Designing a minibinder for ribosomal protein bL9

The surface this binder covers is one face of a helix, together with neighbouring loops, on the bacterial large ribosomal subunit protein bL9. Every structure and every effect on binding described here comes from computer prediction, and none from laboratory measurement.

Target sequence: MSKTKLILTDNVVGLGSESDMVEVASGYARNFLLPQGRAIPASAGNERYLDSLKKKRAQREFQEQQNMQALKESLDKLPPLVITVKTGEGGKMFGSVTVGMICDEMKNQFDVELDKRKVALEKSIRDLGPHEVELKLHGDINGTLKVKVESENPLPEPEEIAAEEAKKQEPAAEEAKAEDA

Starting binder sequence: SRREELKRIERTLEGIYTNLAVMRIKLLMLLQKVPGDDEMERKIQKAIKKVEKDQKIVEELQRIVKELL

Predicted complex (target, then binder):
């Protein structure tokens, strides 16, 4: 059985990756790989071409990793995603927060579309308060999405209400005094 | 009060910072959708770098406001 040495120009399952030098049956090379442009003959000129392909591949992979690290950093800089849920007696949640709800609220609040398959949530969130949800970005690079689950009918603290009302009145009074003077 | 006005400015800066972070995220996600268009990729990368500069400026402003509090 005669064999032919080729350099792959594309990933071929069961044979190798782009830039790999392989030996295959001559019929397979002649009738399949070469006509489809999935490989080129192994020669000195093609070795320089192979080196060029390896460099382009490495540069693209490096750039993709840098972009995903930047995405991870940008996610850390977001405020928590606020998801409001209904609660019943005693402040217990009706239902749970799912991956679908998280993706919907990311689109609603930040106009960012998340792929549901990239959200690593093993169990639906059933508790109020802050949570961290991992996002699968690229390879081993994961990001963290901060999620805060709040009740639709929270009871405001009396001290916070009084402070907020004082702030509203205080700025208006200061502006009025400045204008009169 | 002066302290209350500085806190309002601080919250405004937090909002601006959040918008810049969202913008950077959206640009990075857009970059994933335009492989093979070298000119578009370059323009998006340039925009991302400008947003990063703006984030650093906002960080410095936040630092100044905290010093005034």
């Amino acid at each position: 059985m005669s064999k032919t040495k080729l350099i792959l120009t594309d990933n071929v399952v069961g044979l190798g990756s782009e830039s790999d030098m392989v030996e295959v049956a001559s019929g397979y090379a002649r009738n399949f790989l070469l006509p489809q442009g999935r490989a080129i003959p192994a020669s000195a000129g093609n070795e320089r071409y192979l080196d060029s392909l390896k460099k382009k591949r490495a540069q693209r992979e490096f750039q993709e990793q840098q972009n995903m690290q930047a995405l991870k950093e940008s996610l850390d800089k977001l405020p928590p995603l606020v998801i409001t849920v209904k609660t019943g007696e005693g402040g217990k949640m009706f239902g749970s927060v799912t991956v679908g709800m998280i993706c919907d609220e990311m689109k609603n609040q930040f106009d960012v579309e998340l792929d549901k398959r990239k959200v690593a949530l093993e169990k639906s969130i059933r508790d109020l308060g802050p949570h961290e949800v991992e996002l699968k970005l690229h390879g081993d690079i994961n990001g963290t999405l901060k999620v805060k689950v709040e009740s639709e009918n929270p009871l405001p603290e009396p001290e916070e209400i009084a402070a907020e009302e004082a702030k509203k009145q205080e700025p208006a009074a200061e502006e009025a005094k400045a204008e009169d003077a | 009060s002066r302290r209350e006005e500085l806190k309002r400015i601080e919250r405004t800066l937090e909002g601006i910072y959040t918008n810049l972070a969202v913008m950077r995220i959206k640009l990075l996600m857009l970059l994933q959708k335009v492989p093979g268009d070298d000119e578009m990729e370059r323009k998006i990368q340039k925009a991302i770098k400008k947003v990063e500069k703006d984030q650093k400026i906002v960080e410095e402003l936040q630092r100044i406001v905290k010093e005034l509090l």

The target's helix presents Asn67, Met68, Ala70, Leu71, Ser74, Leu75 and Lys77, with Leu78, Pro79, Phe110, Asp111 and Val112 close by. The 69-residue binder lays its first helix across this surface, and its second helix reaches Asn67. Each step mutates the running best, which at first is the starting design. All mutations are in the binder.

Step 1. Is binding to the target preserved, improved, or reduced following Lys26 to Asp and Gln45 to Asn? Prediction: Reduced. Lys26, in the first helix, forms a salt bridge with the target's Asp111, whereas aspartate brings a like charge and only grazes it. In the second helix, the shorter Asn45 loses the hydrogen bond to the target's Asn67. The binder's Arg24 gains a bond to the backbone of target Ala70, apparently too little to compensate. The starting design stays.

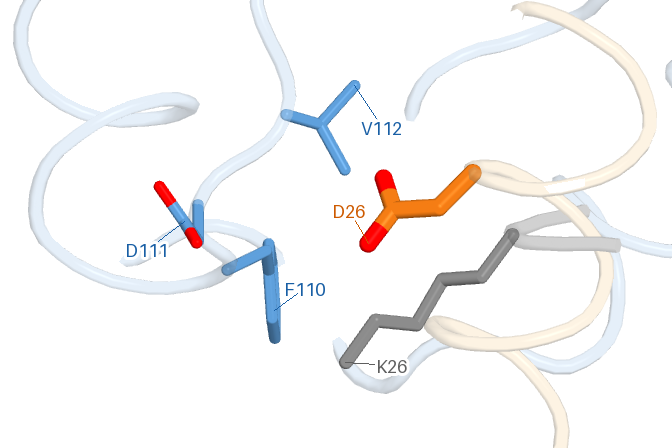
Lys26 to Asp beside target Phe110, Asp111 and Val112, with the old side chain in gray, the new one in orange and target residues in blue. Throughout, dashed lines are the polar contacts of just the one model drawn; the text follows the consensus of the predictions, so the two can differ.

Step 2. How do Gln45 to Tyr and Leu68 to Ala affect this binder compared with the running best? Prediction: It probably outperforms the reference. Tyr45 still hydrogen bonds to the target's Asn67, adds a bond to Gln63, and rests against both. A ring tipped with a hydroxyl seems well suited to these amide side chains. Binder position 68 has no lasting target contact either way, so tyrosine is the likelier cause, though it is not tested alone. Both mutations are carried forward.

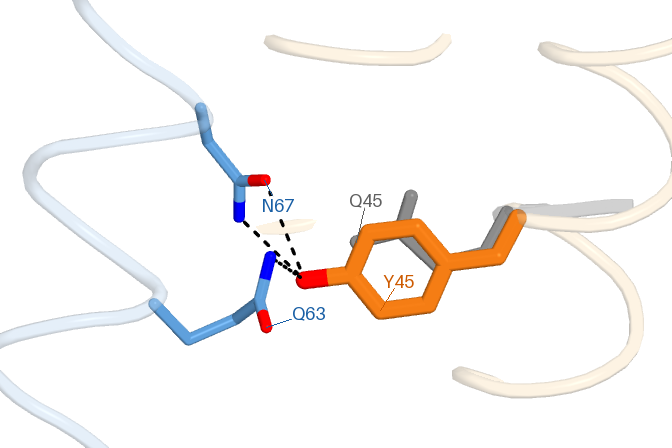
Gln45 to Tyr, with target Gln63 and Asn67.

Step 3. In what direction, if any, would Leu28 to Met and Gln32 to Leu move binding? Prediction: Sharply downward. In the running best, Leu28 sits against the target's Asn67, Ala70 and Leu71, and Gln32, a turn along the first helix, lies on Met68. The variant cannot be placed on the target with confidence, so there are no new contacts to explain the loss. Both mutations are dropped.

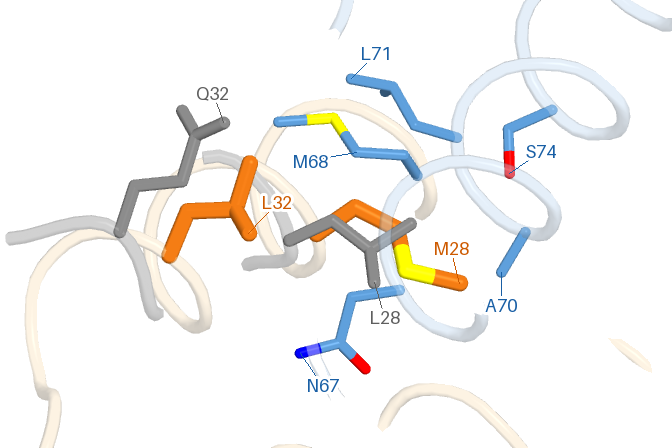
Leu28 to Met and Gln32 to Leu, with target Asn67, Met68, Ala70 and Leu71.

Step 4. Is the pairing of Leu28 to Ile and Tyr45 to Phe harmful or helpful? Prediction: Harmful, apparently. Ile28 meets the same target residues as leucine, although the binder's Arg24 loses touch with Ala70. Phe45 still lies against the target's Gln63 and Asn67 but has no hydroxyl to bond with them. Those missing bonds are a plausible cause, and the changed branching at 28 may contribute. Neither mutation is kept.

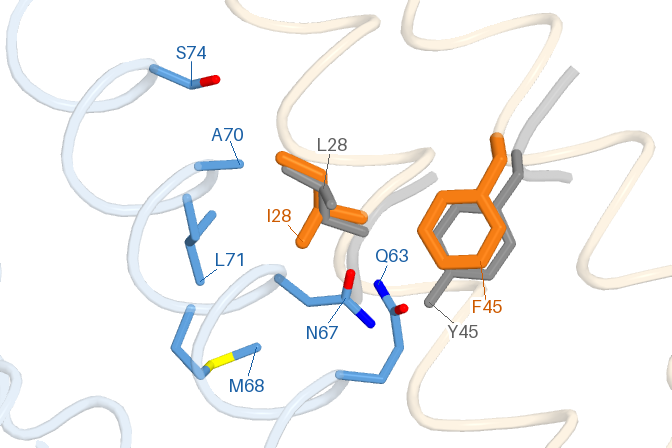
Leu28 to Ile and Tyr45 to Phe, with target Gln63, Asn67, Ala70 and Leu71.

Step 5. Is binding preserved, improved, or reduced following Thr18 to Ile and Leu31 to His? Prediction: Greatly reduced. In the first helix, Thr18 contacts the target's Pro79 and Phe110, while isoleucine keeps only Pro79. Leu31 just brushes the target's Asn67; histidine hydrogen bonds to it, and the binder's Tyr45 loses both its bond and its packing there. The new bond may come at the expense of a better arrangement. The running best is unchanged.

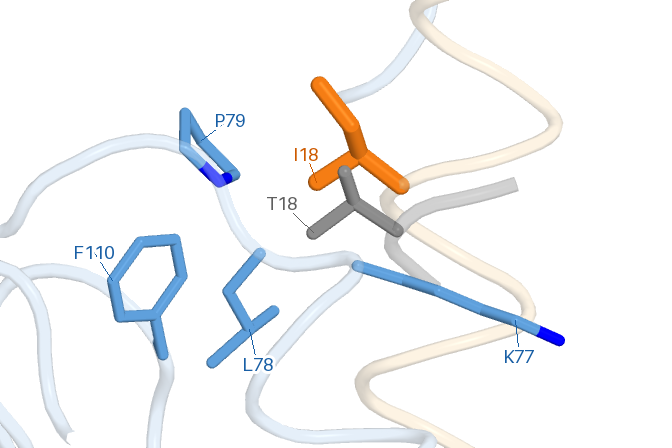
Thr18 to Ile, with target Pro79 and Phe110.

Step 6. How does the binder fare against the running best with Val22 to Ile and Gln32 to Glu? Prediction: It probably underperforms the reference. Val22, in the first helix, rests on the target's Phe110, but Ile22 only skims Val112. Glu32 gives up the contact with the target's Met68, perhaps because a negative charge is unwelcome near Glu64. The whole binder also shifts, which makes the two effects hard to separate. Both are discarded.

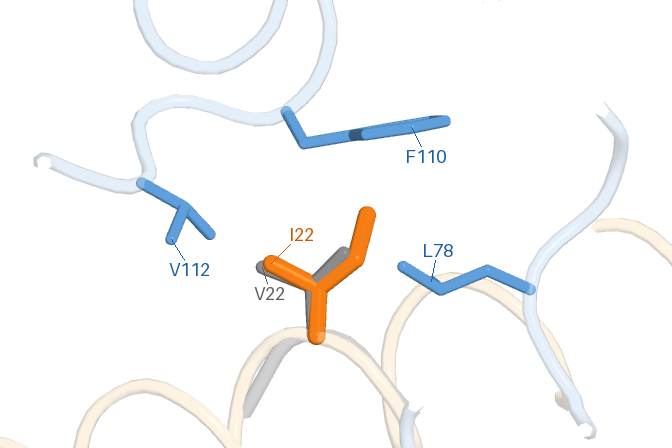
Val22 to Ile, with target Leu78, Phe110 and Val112.

Step 7. Which way, if at all, would Val22 to Ala and Leu28 to Phe move binding? Prediction: Downward. Alanine seems too short to replace valine against the target's Phe110, making only faint contact there and with Leu78 and Val112. Phe28 keeps leucine's partners, yet the binder's Arg24 again comes away from the target's Ala70. Reaching the same residues need not mean fitting them equally well. Neither mutation stays.

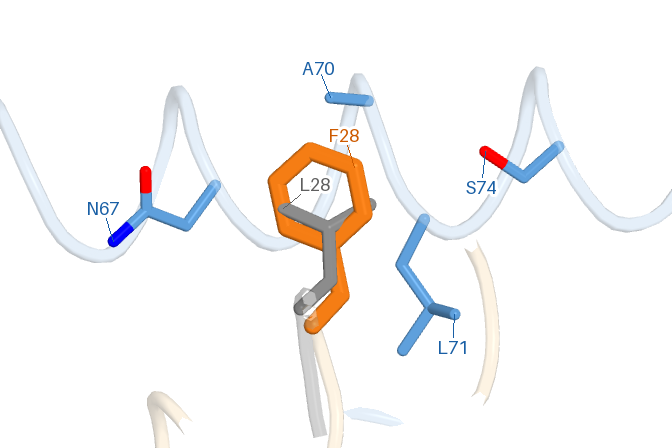
Leu28 to Phe, with target Asn67, Ala70 and Leu71.

Step 8. Is the combination of Tyr17 to Arg, Ile25 to Val, Gly36 to Ser and Gln55 to Met harmful or helpful? Prediction: Neither, apparently. Ile25, in the first helix, nestles among the target's Leu71, Ser74, Leu75, Leu78 and Val112, and valine here reaches them all. Arg17 trades tyrosine's packing against the target's Lys77 for a bond to its backbone. Loop position 36 and second-helix position 55 stay at the fringe. The binder's Val22, Arg24 and Lys26 pick up contacts, which may offset the smaller side chain at 25. With no clear gain, the running best stands.

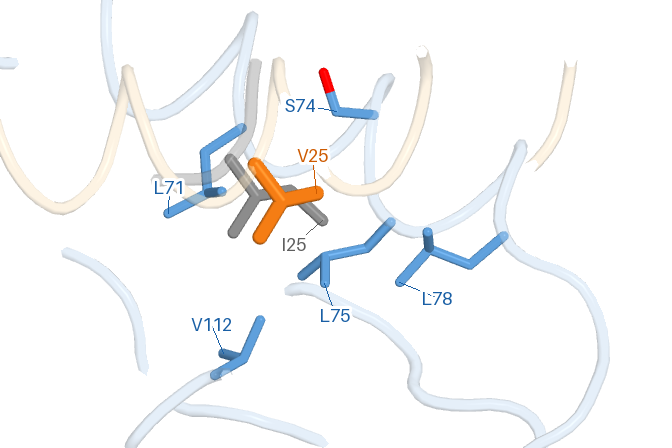
Ile25 to Val, with target Leu71, Ser74, Leu75, Leu78 and Val112.

Step 9. Is binding preserved, improved, or reduced following Ile25 to Met, Leu28 to Ser, Gln32 to Ser and Tyr45 to Asn? Prediction: Greatly reduced. Met25 retains the hydrophobic partners but loses the target's Ser74, and Ser28 holds only Leu71. Ser32 and Asn45 hardly reach their former partners, while the binder's Arg24 lets go of Ala70 and Ser74. New contacts, from binder Leu31 to target Asn67 and from binder Glu59 to target Lys77, do not seem to make up for so much lost packing. All four are dropped.

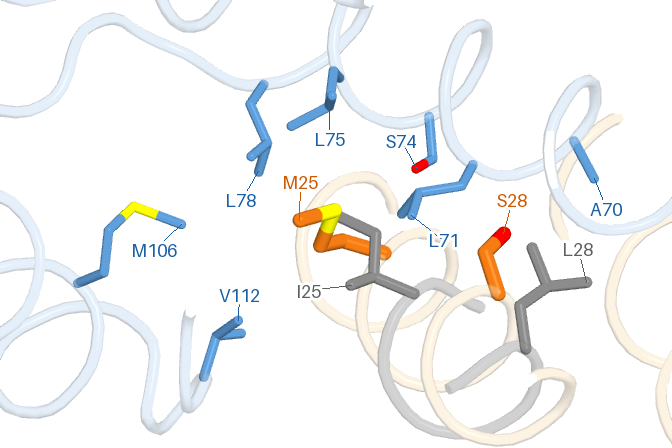
Ile25 to Met and Leu28 to Ser, with target Ala70, Leu71, Ser74, Leu75, Leu78 and Val112.

Step 10. How does a binder with Val22 to Ile, Leu28 to Tyr, Met29 to Leu and Arg42 to Lys compare with the running best? Prediction: It probably falls short. This time Ile22 contacts the target's Phe110 and Leu78, and Tyr28 keeps leucine's partners. However, Leu29 loosens methionine's contact with the target's Val112, and the binder's Arg24 loses Ala70 and its bond to Ser74, possibly disturbed by the ring a turn away. Position 42, in the second helix, stays clear of the target. None is retained.

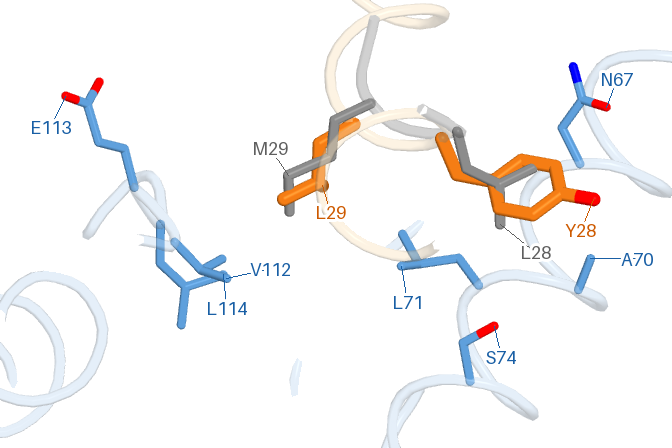
Leu28 to Tyr and Met29 to Leu, with target Asn67, Ala70, Leu71, Val112 and Glu113.

Step 11. In what direction, if any, would Ala21 to Val and Met29 to Gln move binding? Prediction: Upward. In the running best, Ala21 of the first helix scarcely reaches the target's Ser74, Lys77 and Leu78. Valine settles against all three, apparently filling spare room. Gln29 exchanges methionine's packing against the target's Val112 for a hydrogen bond to the backbone of Glu113, a natural partner for an amide. Either could account for the gain, and both are carried forward.

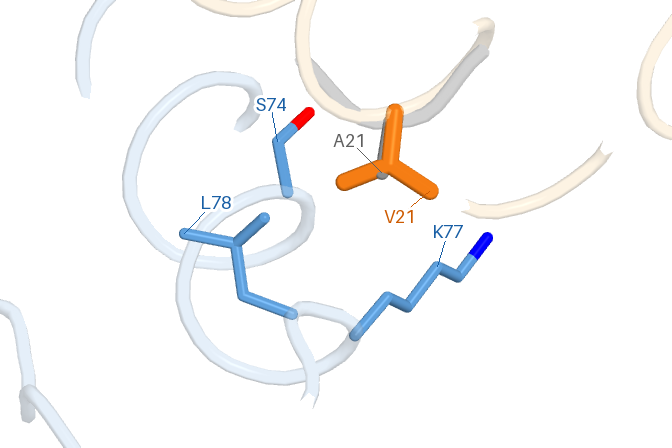
Ala21 to Val, with target Ser74, Lys77 and Leu78.

Step 12. Taken together, are Arg24 to Ile, Ile25 to Val, Leu31 to Phe and Gln32 to His harmful or helpful? Prediction: Harmful, apparently. Ile24 cannot reproduce arginine's bond to the target's Ser74 and loses Ala70, while Val25 loses Leu78. Phe31 leans on the target's Asn67, and the binder's Tyr45 loses its hold there and its packing against Gln63, echoing step 5. His32 keeps the target's Met68 and bonds to Glu64, and Lys26 bonds to the backbone of Asp111, but the losses seem to outweigh these gains. The running best remains.

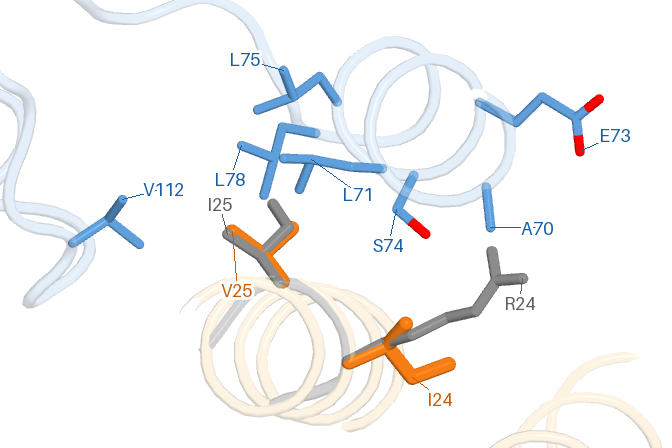
Ile25 to Val and Arg24 to Ile, with target Ala70, Leu71, Ser74, Leu78 and Val112.

Step 13. Is binding preserved, improved, or reduced following Glu10 to Gln, Pro35 to Lys, Leu61 to Gln and Glu67 to Ala? Prediction: Improved. Pro35, in the loop between the binder's helices, has no stable target contact, whereas lysine reaches out to form a salt bridge with the target's Glu64. The other three positions lie away from the interface before and after. The new charge pair is the most visible explanation, although effects on the binder's fold or net charge may share the credit. All four are carried forward.

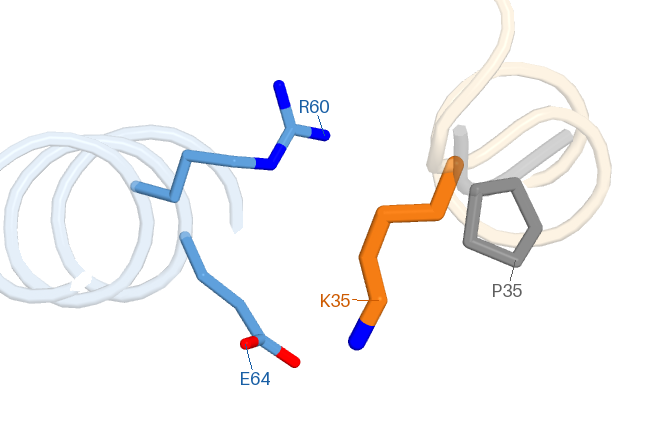
Pro35 to Lys, with target Arg60 and Glu64.

Step 14. How do Ile25 to Val and Gln32 to Tyr leave the binder relative to the running best? Prediction: It probably underperforms the reference. Val25 no longer reaches the target's Leu75 or Leu78. Gln32 by now also hydrogen bonds to the target's Glu64, and tyrosine loses this bond while keeping Met68. Since valine is tolerated in step 8, its cost may depend on its neighbours, or the loss may come mainly from position 32. Both are set aside.

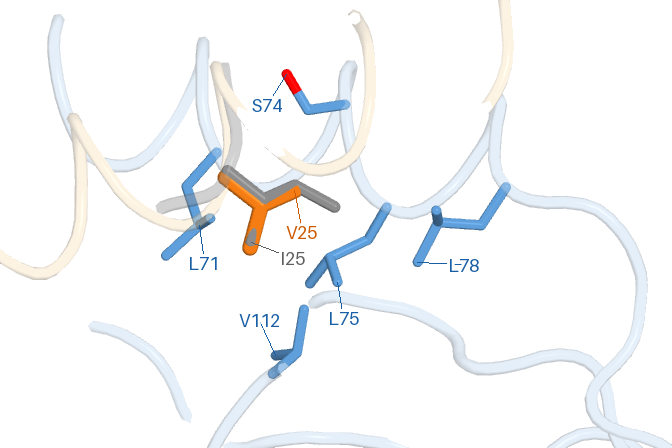
Ile25 to Val, with target Leu71, Ser74, Leu75, Leu78 and Val112.

Step 15. Which way, if at all, would Leu28 to Ala, Leu31 to Val, Gln32 to His and Tyr45 to Trp move binding? Prediction: Steeply downward. Ala28 gains a backbone bond to the target's Asn67, but of leucine's packing it keeps only Leu71. Trp45 lies against Asn67 without tyrosine's hydrogen bonds or its contact with Gln63. Val31 also touches Asn67, and His32 preserves glutamine's interactions, so positions 28 and 45 are the likelier sources of the drop. None is kept.

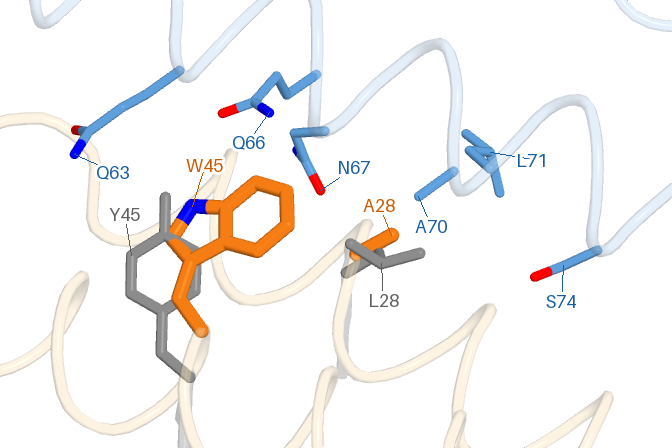
Leu28 to Ala and Tyr45 to Trp, with target Gln63, Asn67, Ala70 and Leu71.

Step 16. Is the pairing of Arg24 to Trp and Lys26 to Ala harmful or helpful? Prediction: Very harmful, apparently. Trp24 covers the target's Ala70 and Ser74 and removes a positive charge near Lys77, but forfeits the hydrogen bond to Ser74. Ala26 abandons the salt bridge to the target's Asp111. The binder's Tyr17 gains a bond to Lys77, yet the lost polar contacts seem to matter more. Both mutations are rejected.

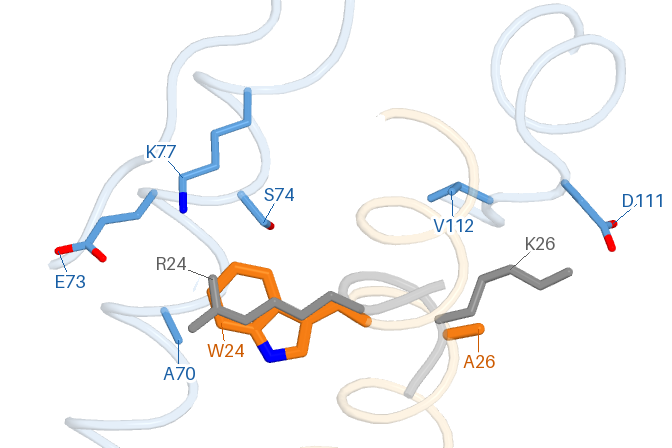
Arg24 to Trp and Lys26 to Ala, with target Ala70, Ser74, Lys77 and Asp111.

Step 17. Is binding preserved, improved, or reduced following Glu14 to Arg and Lys35 to Arg? Prediction: Preserved. Position 14, in the first helix, makes no lasting target contact with either residue. Arg35 only brushes the target's Arg60 and Glu64, losing lysine's salt bridge at little apparent cost. A positive charge nearby may be enough, or the bridge may matter less than step 13 suggests. The running best is retained.

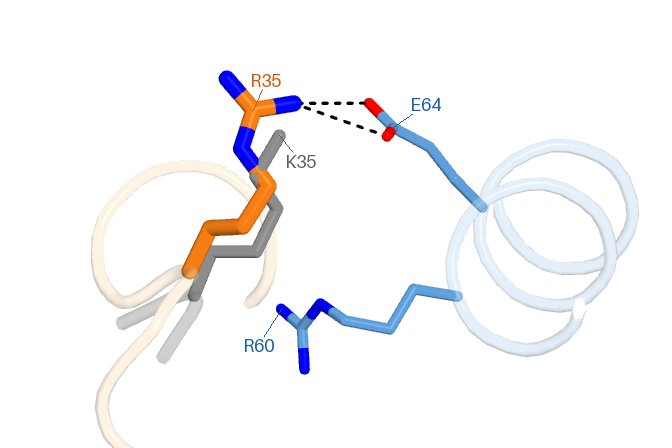
Lys35 to Arg, with target Arg60 and Glu64.

Step 18. How do Ile25 to Gly and Leu31 to Asp affect this binder compared with the running best? Prediction: It probably does far worse. No reliable bound arrangement emerges, so any explanation rests on the old contacts. Glycine removes the side chain that fills the target's hydrophobic patch around Leu71, Leu75, Leu78 and Val112, and it tends to weaken a helix. Aspartate, also a poor helix former, brings a charge to a position bordering the target's Asn67. Both are dropped.

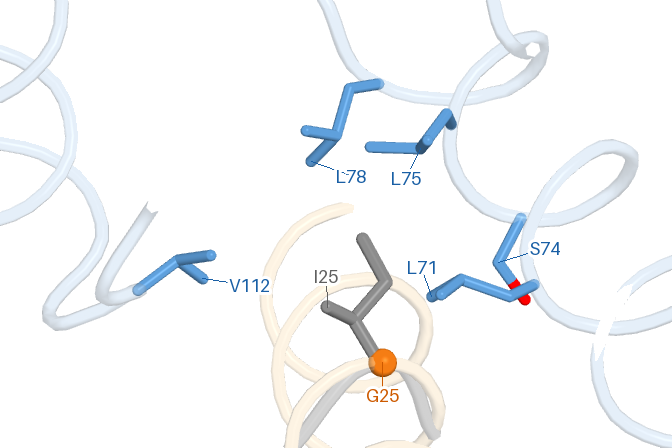
Ile25 to Gly, overlaid on the earlier design's pose, with target Leu71, Ser74, Leu75, Leu78 and Val112.

The best design overall comes from step 13 and includes the mutations of steps 2 and 11. It is predicted to bind far better than the starting design, with a confidently modelled interface.

Final binder sequence: SRREELKRIQRTLEGIYTNLVVMRIKLLQLLQKVKGDDEMERKIYKAIKKVEKDQKIVEEQQRIVKAAL

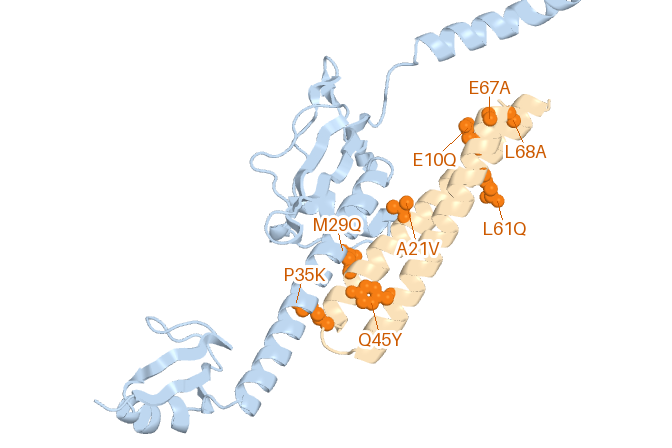
The final complex, with the target in pale blue, the binder in pale orange and the side chains that differ from the start as orange spheres.

What does this target want from a binder? Because mutations always come in groups here, preferences at single positions are inferences. The predictions favor a hydrophobic centre of medium-sized side chains: Ile25 among the target's leucines and Val112, Leu28 against Asn67, Ala70 and Leu71, Val21 beside Leu78, and Val22 on Phe110. The binder's Thr18 and Tyr17 extend this surface to the target's Pro79 and Lys77.

Around that centre, the predictions favor polar side chains long enough to reach a partner. Binder Arg24 bonds to target Ser74, Lys26 pairs with Asp111, and Gln29 meets the Glu113 backbone. Binder Gln32 and a positive residue at 35 face target Glu64, while Tyr45 offers both a ring and a hydroxyl to Gln63 and Asn67.

The predictions argue against replacing Leu28 with anything tried, stripping the side chain from 25, making 24 hydrophobic, or removing the positive charge at 26. They also disfavor replacing Tyr45, or putting a ring at 31 that may compete with it for the target's Asn67.